# Nanobody substitutions against Virulence associated protein C

The target is Virulence associated protein C from Cyanophyceae: MTYQYLLDTNILSDFIKNPQGRVFRNLARVGSDTVCTSIIVACELSFGAQKRNSPPLSDRIQSILEHITVLPLERPTHQYYGVLRCTLEQQGTPIGPMDLLIAAHALSLNLGSRLKRDKINGTVGRSAPHCPGLS

The starting nanobody, numbered sequentially rather than by an antibody scheme, is: QVQLQESGGGLVQAGGSLRLSCAASGRGLNLPEMGWYRQAPGKERELVATIQDNGIIEYADSVRGRFTIARDNAKNTVYLQMNSLNPEDTAVYYCNALNQPPGNPLLKAYWGQGTQVTVSS

Co-folded model of the target and the binder:
Amino acid sequence: MTYQYLLDTNILSDFIKNPQGRVFRNLARVGSDTVCTSIIVACELSFGAQKRNSPPLSDRIQSILEHITVLPLERPTHQYYGVLRCTLEQQGTPIGPMDLLIAAHALSLNLGSRLKRDKINGTVGRSAPHCPGLS
Amino acid sequence: QVQLQESGGGLVQAGGSLRLSCAASGRGLNLPEMGWYRQAPGKERELVATIQDNGIIEYADSVRGRFTIARDNAKNTVYLQMNSLNPEDTAVYYCNALNQPPGNPLLKAYWGQGTQVTVSS
């Protein structure tokens, strides 16, 4: 299985909130078998579901996570994390620790960290990189 | 499983018109969206037009005002009327349909085989 995109929390949250929206439609077109997400993203979504205490939301999140490949955090993500964190701190643009782990996970797999809305809609415009502070 | 059958491509002179058709068939068809994409040699596949089952339409900027998409929900068929064609419209045109499988929160995309459209000057 060769993945092209690792979906971050923002993209999956938009998909959950807008189940008939543009992200949802464009996920299908890039091929759901070409996308994955991080176990860190699954953690964040599971926390959000618990916090909302909404059975319909929890069921939807679980169903989505059962249909998208959730990848474990493995070597060499730690090496990418170290370099990335140092780079962002030196630039004065730190990001949240979970976003940092997700970005490092995508870099370790040489994947984009989110689906670009422009590209999925067939727009030829170049969107920013998926990780804040790495563009 | 959804199969898409395209027709209507061909050779046409600049300024001319073509009408593409694409019929979907298969079990349990629920098609929230159908559309057309195209790919010129050496370029990425790009959106031309989409139409949702509720009538919402989107066009690429390059074809807005010249192309018209329509669908017949009873026949599960999408059409693309292409007017004022120019050589830059030359491409393989692919039909696309999004299917909502029962019990699956994700849509599944299906693609046609493509039909060649060639616009000569």
């Amino acid at each position: 299985m060769t993945y092209q995109y690792l979906l971050d929390t923002n993209i999956l949250s938009d998909f959950i909130k807008n189940p008939q929206g543009r992200v949802f439609r464009n996920l299908a077109r890039v091929g759901s078998d070409t996308v994955c997400t991080s176990i860190i993203v699954a953690c964040e979504l599971s926390f959000g579901a618990q916090k909302r205490n909404s059975p319909p939301l929890s069921d939807r999140i679980q169903s989505i996570l059962e249909h998208i490949t959730v990848l474990p955090l493995e070597r060499p993500t730690h090496q990418y994390y170290g370099v990335l964190r140092c780079t962002l701190e030196q630039q004065g643009t730190p990001i949240g620790p979970m976003d940092l782990l997700i970005a490092a996970h995508a870099l370790s797999l040489n994947l984009g960290s989110r689906l670009k809305r422009d590209k999925i809609n067939g727009t030829v415009g170049r969107s920013a990189p998926h990780c804040p502070g790495l563009s | 499983q959804v199969q898409l059958q395209e027709s209507g491509g061909g050779l046409v002179q600049a300024g001319g018109s073509l009408r593409l058709s694409c019929a979907a068939s298969g079990r349990g068809l629920n098609l929230p969206e159908m559309g057309w994409y195209r790919q010129a040699p050496g370029k990425e596949r790009e959106l031309v037009a989409t139409i949702q089952d509720n009538g919402i339409i989107e066009y690429a900027d390059s074809v807005r005002g010249r192309f018209t998409i329509a669908r017949d929900n009873a026949k599960n068929t999408v059409y693309l009327q292409m007017n004022s064609l120019n050589p830059e419209d030359t491409a393989v045109y692919y039909c696309n349909a999004l299917n909502q499988p029962p019990g699956n929160p994700l849509l599944k995309a299906y693609w046609g085989q493509g039909t060649q459209v060639t616009v000569s000057s």

Every structure and binding outcome here is a computational prediction, not an assay result.

## CDR2 and CDR3 around the target's Arg25

What does Q52M+K108Y do, given that the binder's Gln52 (CDR2) hydrogen-bonds to the target's Arg25 and its Lys108 (CDR3) grazes the target's Ala28?

The variant ranks better and becomes the template for further substitutions. Met52 only brushes the target's Gln20 and Arg25, while Tyr108 rests against its Ser32. The binder's Glu58 gains a salt bridge to Arg25, and its Leu107 backbone a hydrogen bond to Ser32. CDR3 may be better seated, though neither substitution can be credited alone.

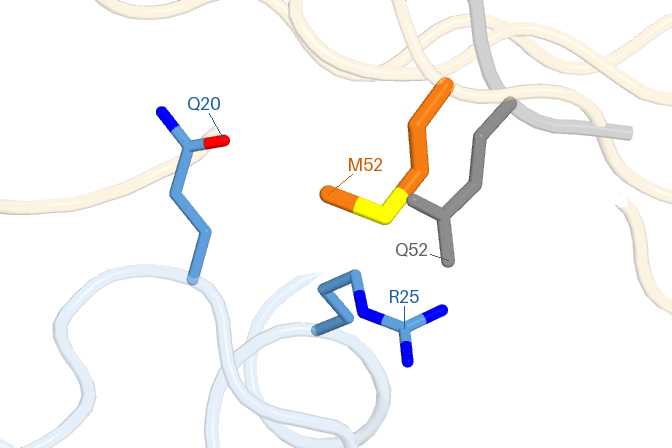
Q52M beside the target's Gln20 and Arg25, with the old side chain gray, the new one orange and target residues blue. Dashes in these pictures mark polar contacts in a single prediction; the description keeps to bonds found in a majority of the models.

In CDR3, Gln100 skims the target's Gln20, and Leu106 contacts its Phe24, His67 and Ile68. How does Q100L+L106F fare?

It ranks about the same, so the template stays. Leu100 remains peripheral, and Phe106 meets the target's Phe15, Ile64, His67 and Ile68. Both polar links just gained disappear, perhaps offsetting any benefit from the ring.

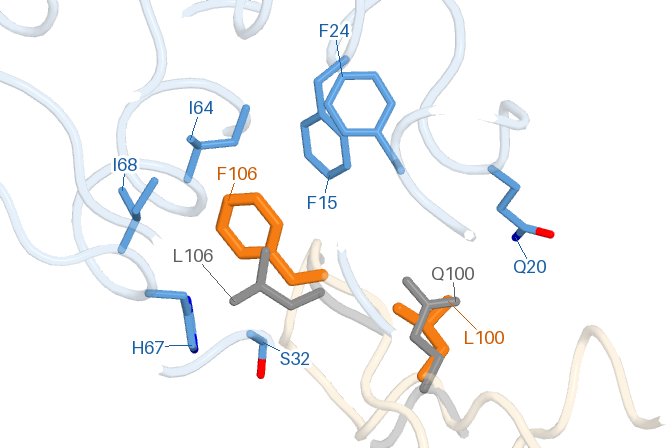
Q100L+L106F with the target's Phe15, Gln20, Ile64, His67 and Ile68.

The binder's Leu107 lies against the target's Arg25 and bonds through its backbone to the target's Ser32, while the binder's Ala109 touches the target's Arg29. What follows from L107G+A109P?

The pair is computed to be unfavorable. Gly107 makes only glancing contact, and Pro109 sits on the target's Ala28. Despite some new contacts elsewhere, the binder's Tyr37, Asn96 and Leu98 each lose an interaction with the target's Arg29, suggesting that the loop shifts at a cost.

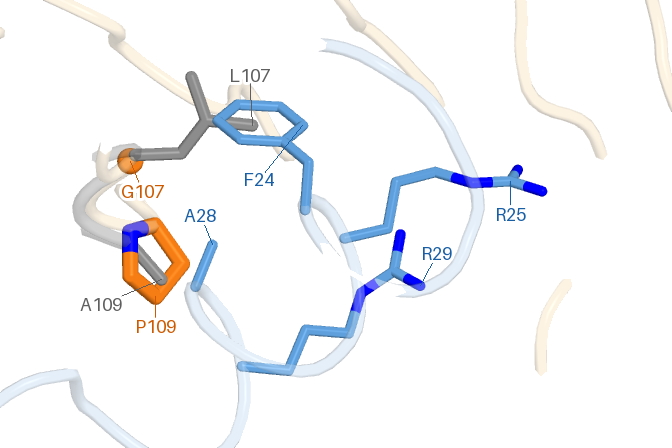
L107G+A109P near the target's Phe24, Arg25, Ala28 and Arg29.

How about E58P+L107D, which replaces that same leucine along with the CDR2 glutamate paired with the target's Arg22 and Arg25?

Predicted binding is far worse, and no reliable complex emerges. Proline cannot form salt bridges and may distort CDR2, while aspartate puts a charge where a nonpolar side chain lay. Either could be responsible.

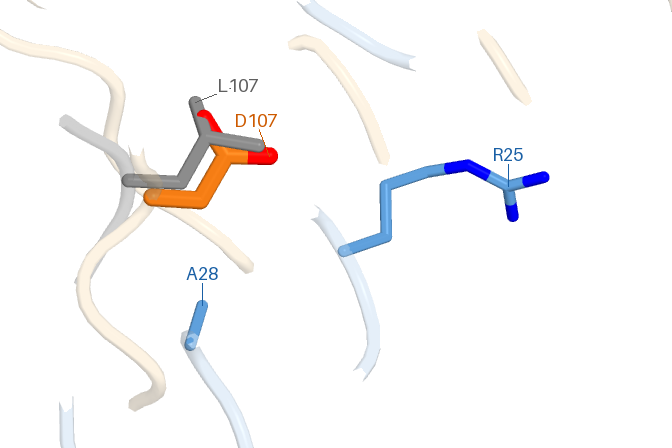
L107D laid onto the template's pose, beside the target's Arg25 and Ala28.

## CDR3 along the target's helices

The binder's Leu98 leans on the target's Arg25 and Arg29, and its Pro105 nestles among the target's Phe15, Ser63, Ile64 and His67. What is the effect of L98W+P105L?

This variant ranks far worse, with its placement uncertain. Tryptophan may be too bulky beside the arginines, and losing proline may loosen the loop.

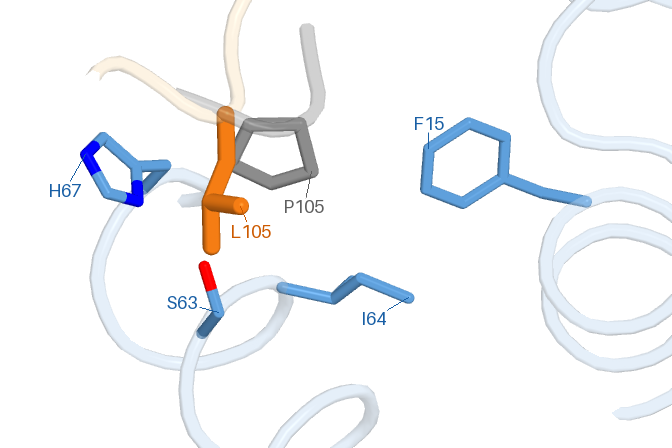
P105L overlaid on the template's pose, with the target's Phe15, Ser63, Ile64 and His67.

What happens with L106F+L107F, where the first leucine contacts the target's Phe24, His67 and Ile68, and the second its Arg25 and Ser32?

The variant is predicted to bind better and is the new template. Phe106 keeps the leucine's partners and adds the target's Phe15, Ser32 and Ile64. Phe107 lies against the target's Gln20 and Phe24, retaining the backbone bond to Ser32, although the binder's Glu58 lets go of the target's Arg25. The rings probably fill this largely nonpolar surface more fully. Since L106F brought no net gain alongside Q100L, its value may depend on its neighbors.

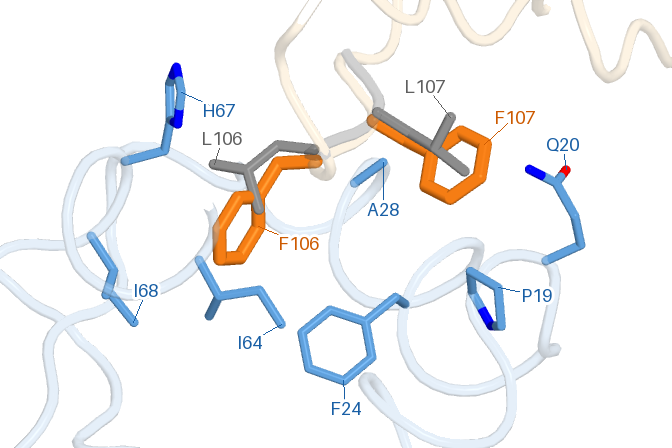
L106F+L107F among the target's Gln20, Phe24, Ile64, His67 and Ile68.

The binder's Gln100 hardly reaches the target's Gln20, and its Asn104 rests on the target's His67. Where does Q100R+N104F rank?

It falls far below the template, and the binding mode is unresolved. Added positive charge may suit this arginine-rich face poorly, or the loop may need asparagine to turn.

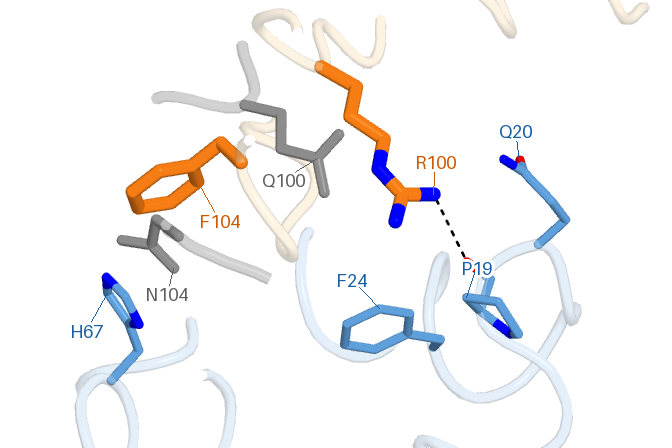
Q100R+N104F with the target's Pro19, Gln20, Phe24 and His67.

What comes of F106L+Y108V, replacing the ring set among the target's Phe15, Phe24, Ile64, His67 and Ile68 and the ring against its Ser32?

The pair is predicted to weaken binding greatly. Leu106 retains only the target's Phe24 and His67, Val108 just grazes its Ala28, and the binder's Phe107 loses its backbone bond to Ser32. The smaller side chains apparently leave the surface underfilled.

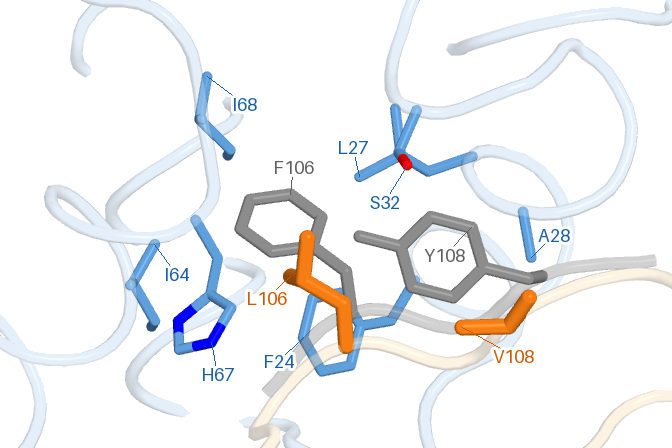
F106L+Y108V near the target's Phe24, Ala28, Ser32, Ile64, His67 and Ile68.

The binder's Asn104 and Phe106 both touch the target's His67, with Phe106 also covering the nonpolar patch beside it. How does N104S+F106N compare?

It ranks far worse and yields no dependable structure of the complex. A small polar asparagine is probably a poor match for that patch, though Ser104 may contribute.

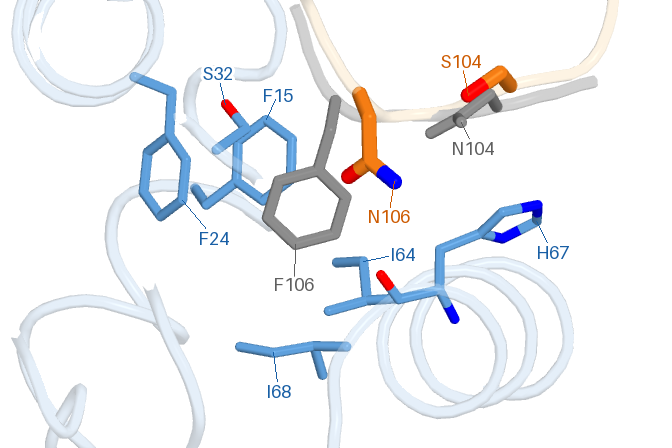
N104S+F106N laid onto the template's pose, with the target's Phe15, Phe24, Ile64, His67 and Ile68.

What is predicted for L98R+F106W, which changes the leucine against the target's Arg25 and Arg29 and the phenylalanine in that same patch?

The combination is computed to be strongly unfavorable, with no trustworthy docking. Arg98 would face like charges, and tryptophan may overfill the space that phenylalanine occupies.

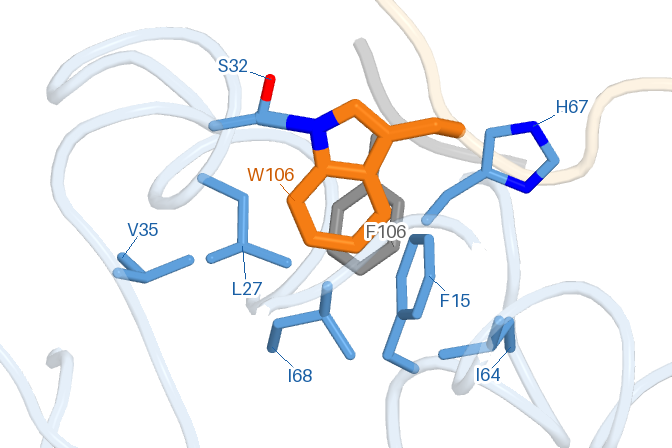
F106W among the target's Phe15, Leu27, Ile64, His67 and Ile68.

The binder's Phe107 covers the target's Gln20 and Phe24, and both it and the binder's Tyr108 contact the target's Ser32. What does F107R+Y108S do?

The variant ranks far worse, and its position on the target is unclear. Aromatic packing is presumably lost, and Arg107 would bring positive charge near the target's Arg25.

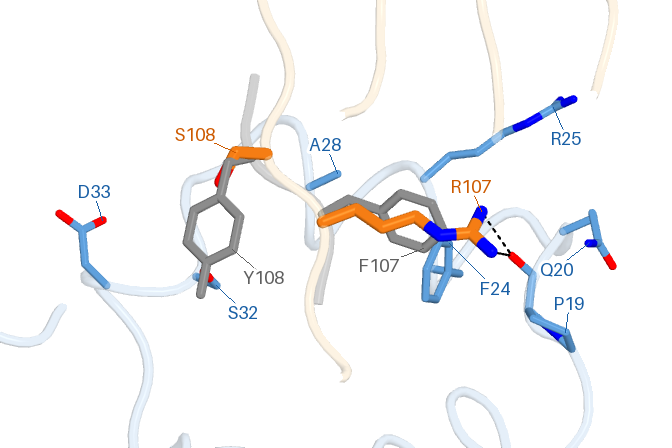
F107R+Y108S beside the target's Gln20, Phe24, Arg25 and Ser32.

## The interface rim and the CDR3 core

How does E58Y+Q100I fare, given the binder's salt bridge from Glu58 to the target's Arg22 and the faint contact of Gln100 with the target's Gln20?

Binding is predicted to be much weaker, with no settled arrangement. Losing the salt bridge is a plausible cause, as it is for E58P, but branched Ile100 could also disturb CDR3.

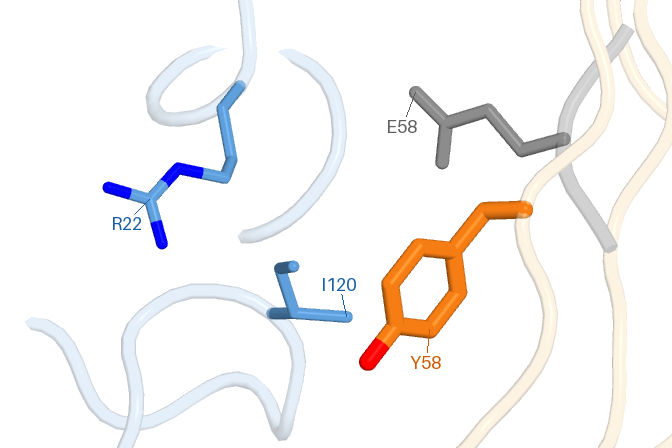
E58Y with the target's Arg22 and Ile120.

The binder's Pro105 sits against the helix bearing the target's Ser63, Ile64 and His67, and its Phe107 against the target's Gln20 and Phe24. What results from P105I+F107L?

It ranks far worse. Ile105 merely skims the target's Phe24, Arg60 and Ser63, Leu107 contacts its Phe24 and Arg25, and the binder's Asn104 leaves the target's His67. Leu107 served in earlier templates, so suspicion falls on losing the proline that may shape the loop tip.

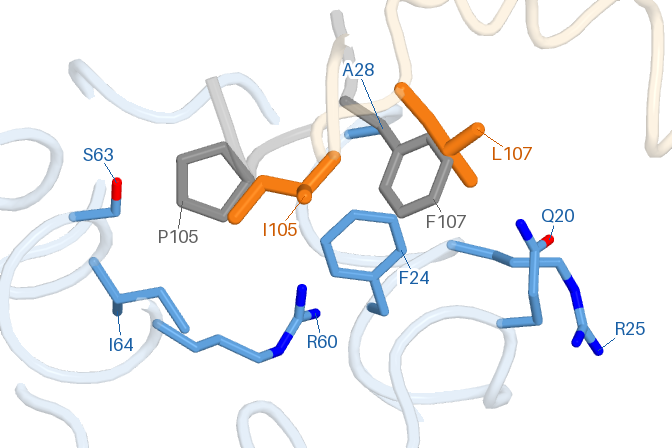
P105I+F107L near the target's Phe24, Arg25, Arg60, Ser63 and Ile64.

What about L98F+N104D, at the binder's contacts with the target's Arg25 and Arg29 and with its His67, respectively?

This pair is predicted to bind far worse, and no credible pose is found. The ring may crowd the arginines, or the new charge may upset the loop tip.

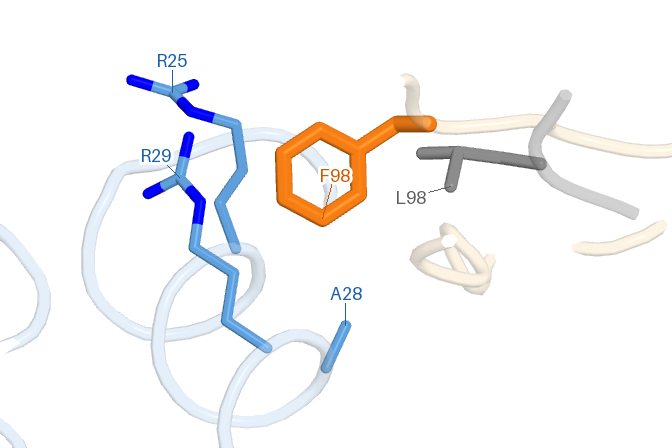
L98F beside the target's Arg25, Ala28 and Arg29.

What is the outcome of L98G+Y108S, which trims the leucine on those arginines and the tyrosine on the target's Ser32?

It is computed to be highly unfavorable, leaving the complex ill-defined. Both substitutions remove packing surface, and glycine may also make CDR3 too flexible.

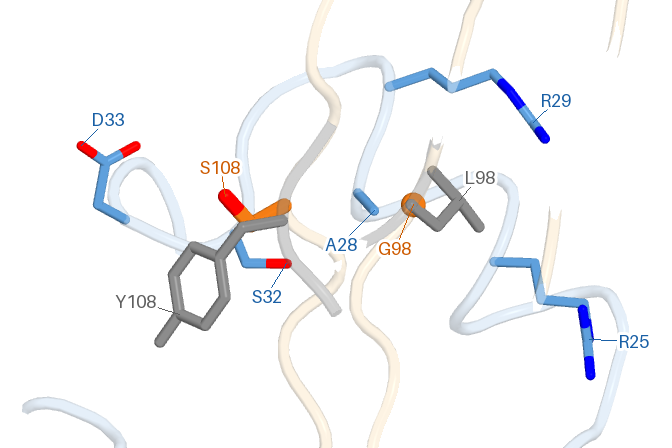
L98G+Y108S overlaid on the template's pose, with the target's Arg25, Arg29 and Ser32.

Asn54 in CDR2 has no lasting target contact, while the binder's Phe107 touches the target's Gln20, Phe24 and Ser32. How does N54G+F107Y rank?

It ranks better and takes over as the template. Tyr107 contacts the target's Phe24 and Arg25, keeps the backbone bond to its Ser32 and adds a hydrogen bond to the backbone of its Pro19. The new hydroxyl is the likely source of the gain, though Gly54, also away from the target, could help indirectly.

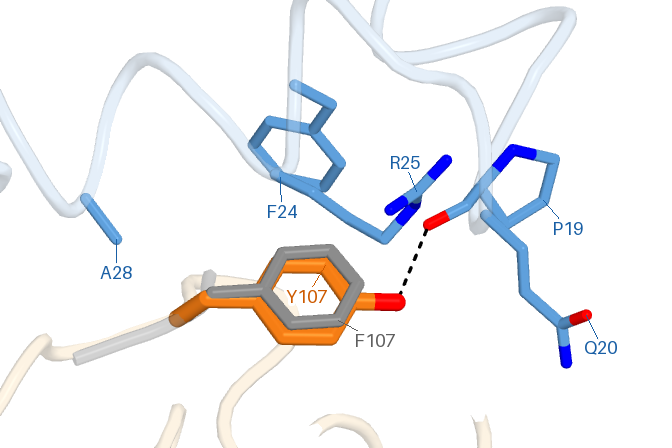
F107Y with the target's Pro19, Gln20, Phe24 and Arg25.

What does L98Y+Y107F do, altering the leucine against the target's Arg25 and Arg29 and the tyrosine bonded to its Pro19?

The variant ranks far worse and cannot be placed with confidence. Phenylalanine lacks the hydroxyl but served in the previous template, so crowding by Tyr98 is the likelier cause.

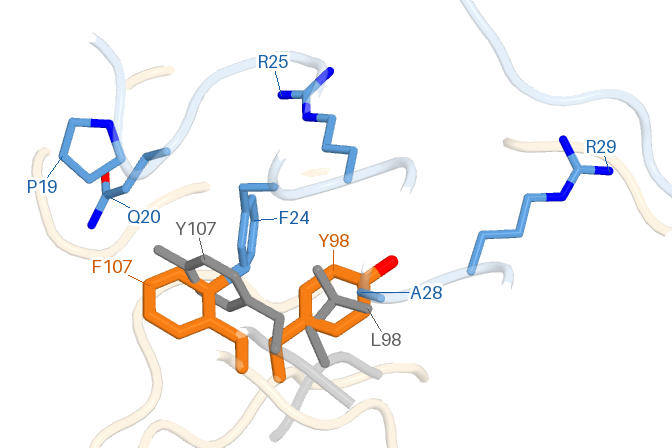
L98Y+Y107F near the target's Pro19, Phe24, Arg25 and Arg29.

## What the target asks of a binder

The best design overall carries Q52M+N54G+L106F+L107Y+K108Y and ranks far better than the start, with a confidently predicted interface: QVQLQESGGGLVQAGGSLRLSCAASGRGLNLPEMGWYRQAPGKERELVATIMDGGIIEYADSVRGRFTIARDNAKNTVYLQMNSLNPEDTAVYYCNALNQPPGNPFYYAYWGQGTQVTVSS

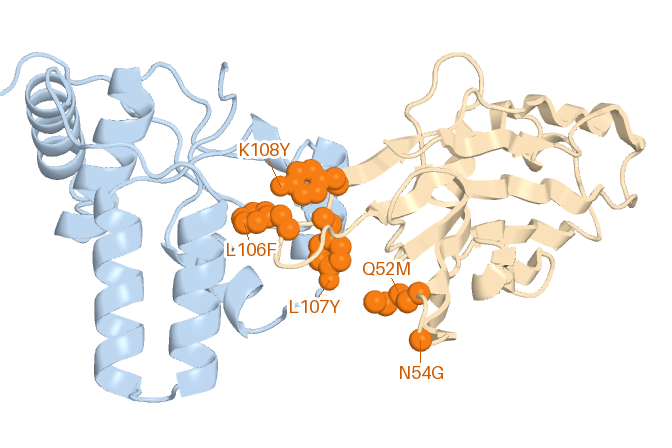
The whole final complex, with the target pale blue, the binder pale orange and side chains that differ from the start as orange spheres.

The predictions favor an aromatic run in CDR3. The binder's Phe106 fills the patch formed by the target's Phe24, Leu27, Ile64, His67 and Ile68. Its Tyr107 combines ring packing with a hydrogen bond to the target's Pro19, and its Tyr108 covers the target's Ser32. Just before this run, the favored loop keeps Asn104 and Pro105 against the target's His67 helix.

The target's arginines call for acidic and hydrogen-bonding partners. The binder's Glu33 pairs with Arg25 and Arg29, its Glu58 with Arg22, and its Tyr37 and Asn96 bond to Arg29. Medium-sized nonpolar side chains, the binder's Leu98 and Met52, lie along Arg25.

The predictions argue against rings, arginine or glycine at binder position 98, small or charged side chains at 106 to 108, tryptophan at 106, and replacing Glu58, Asn104 or Pro105. Because the substitutions all come in pairs, each of these preferences remains an inference.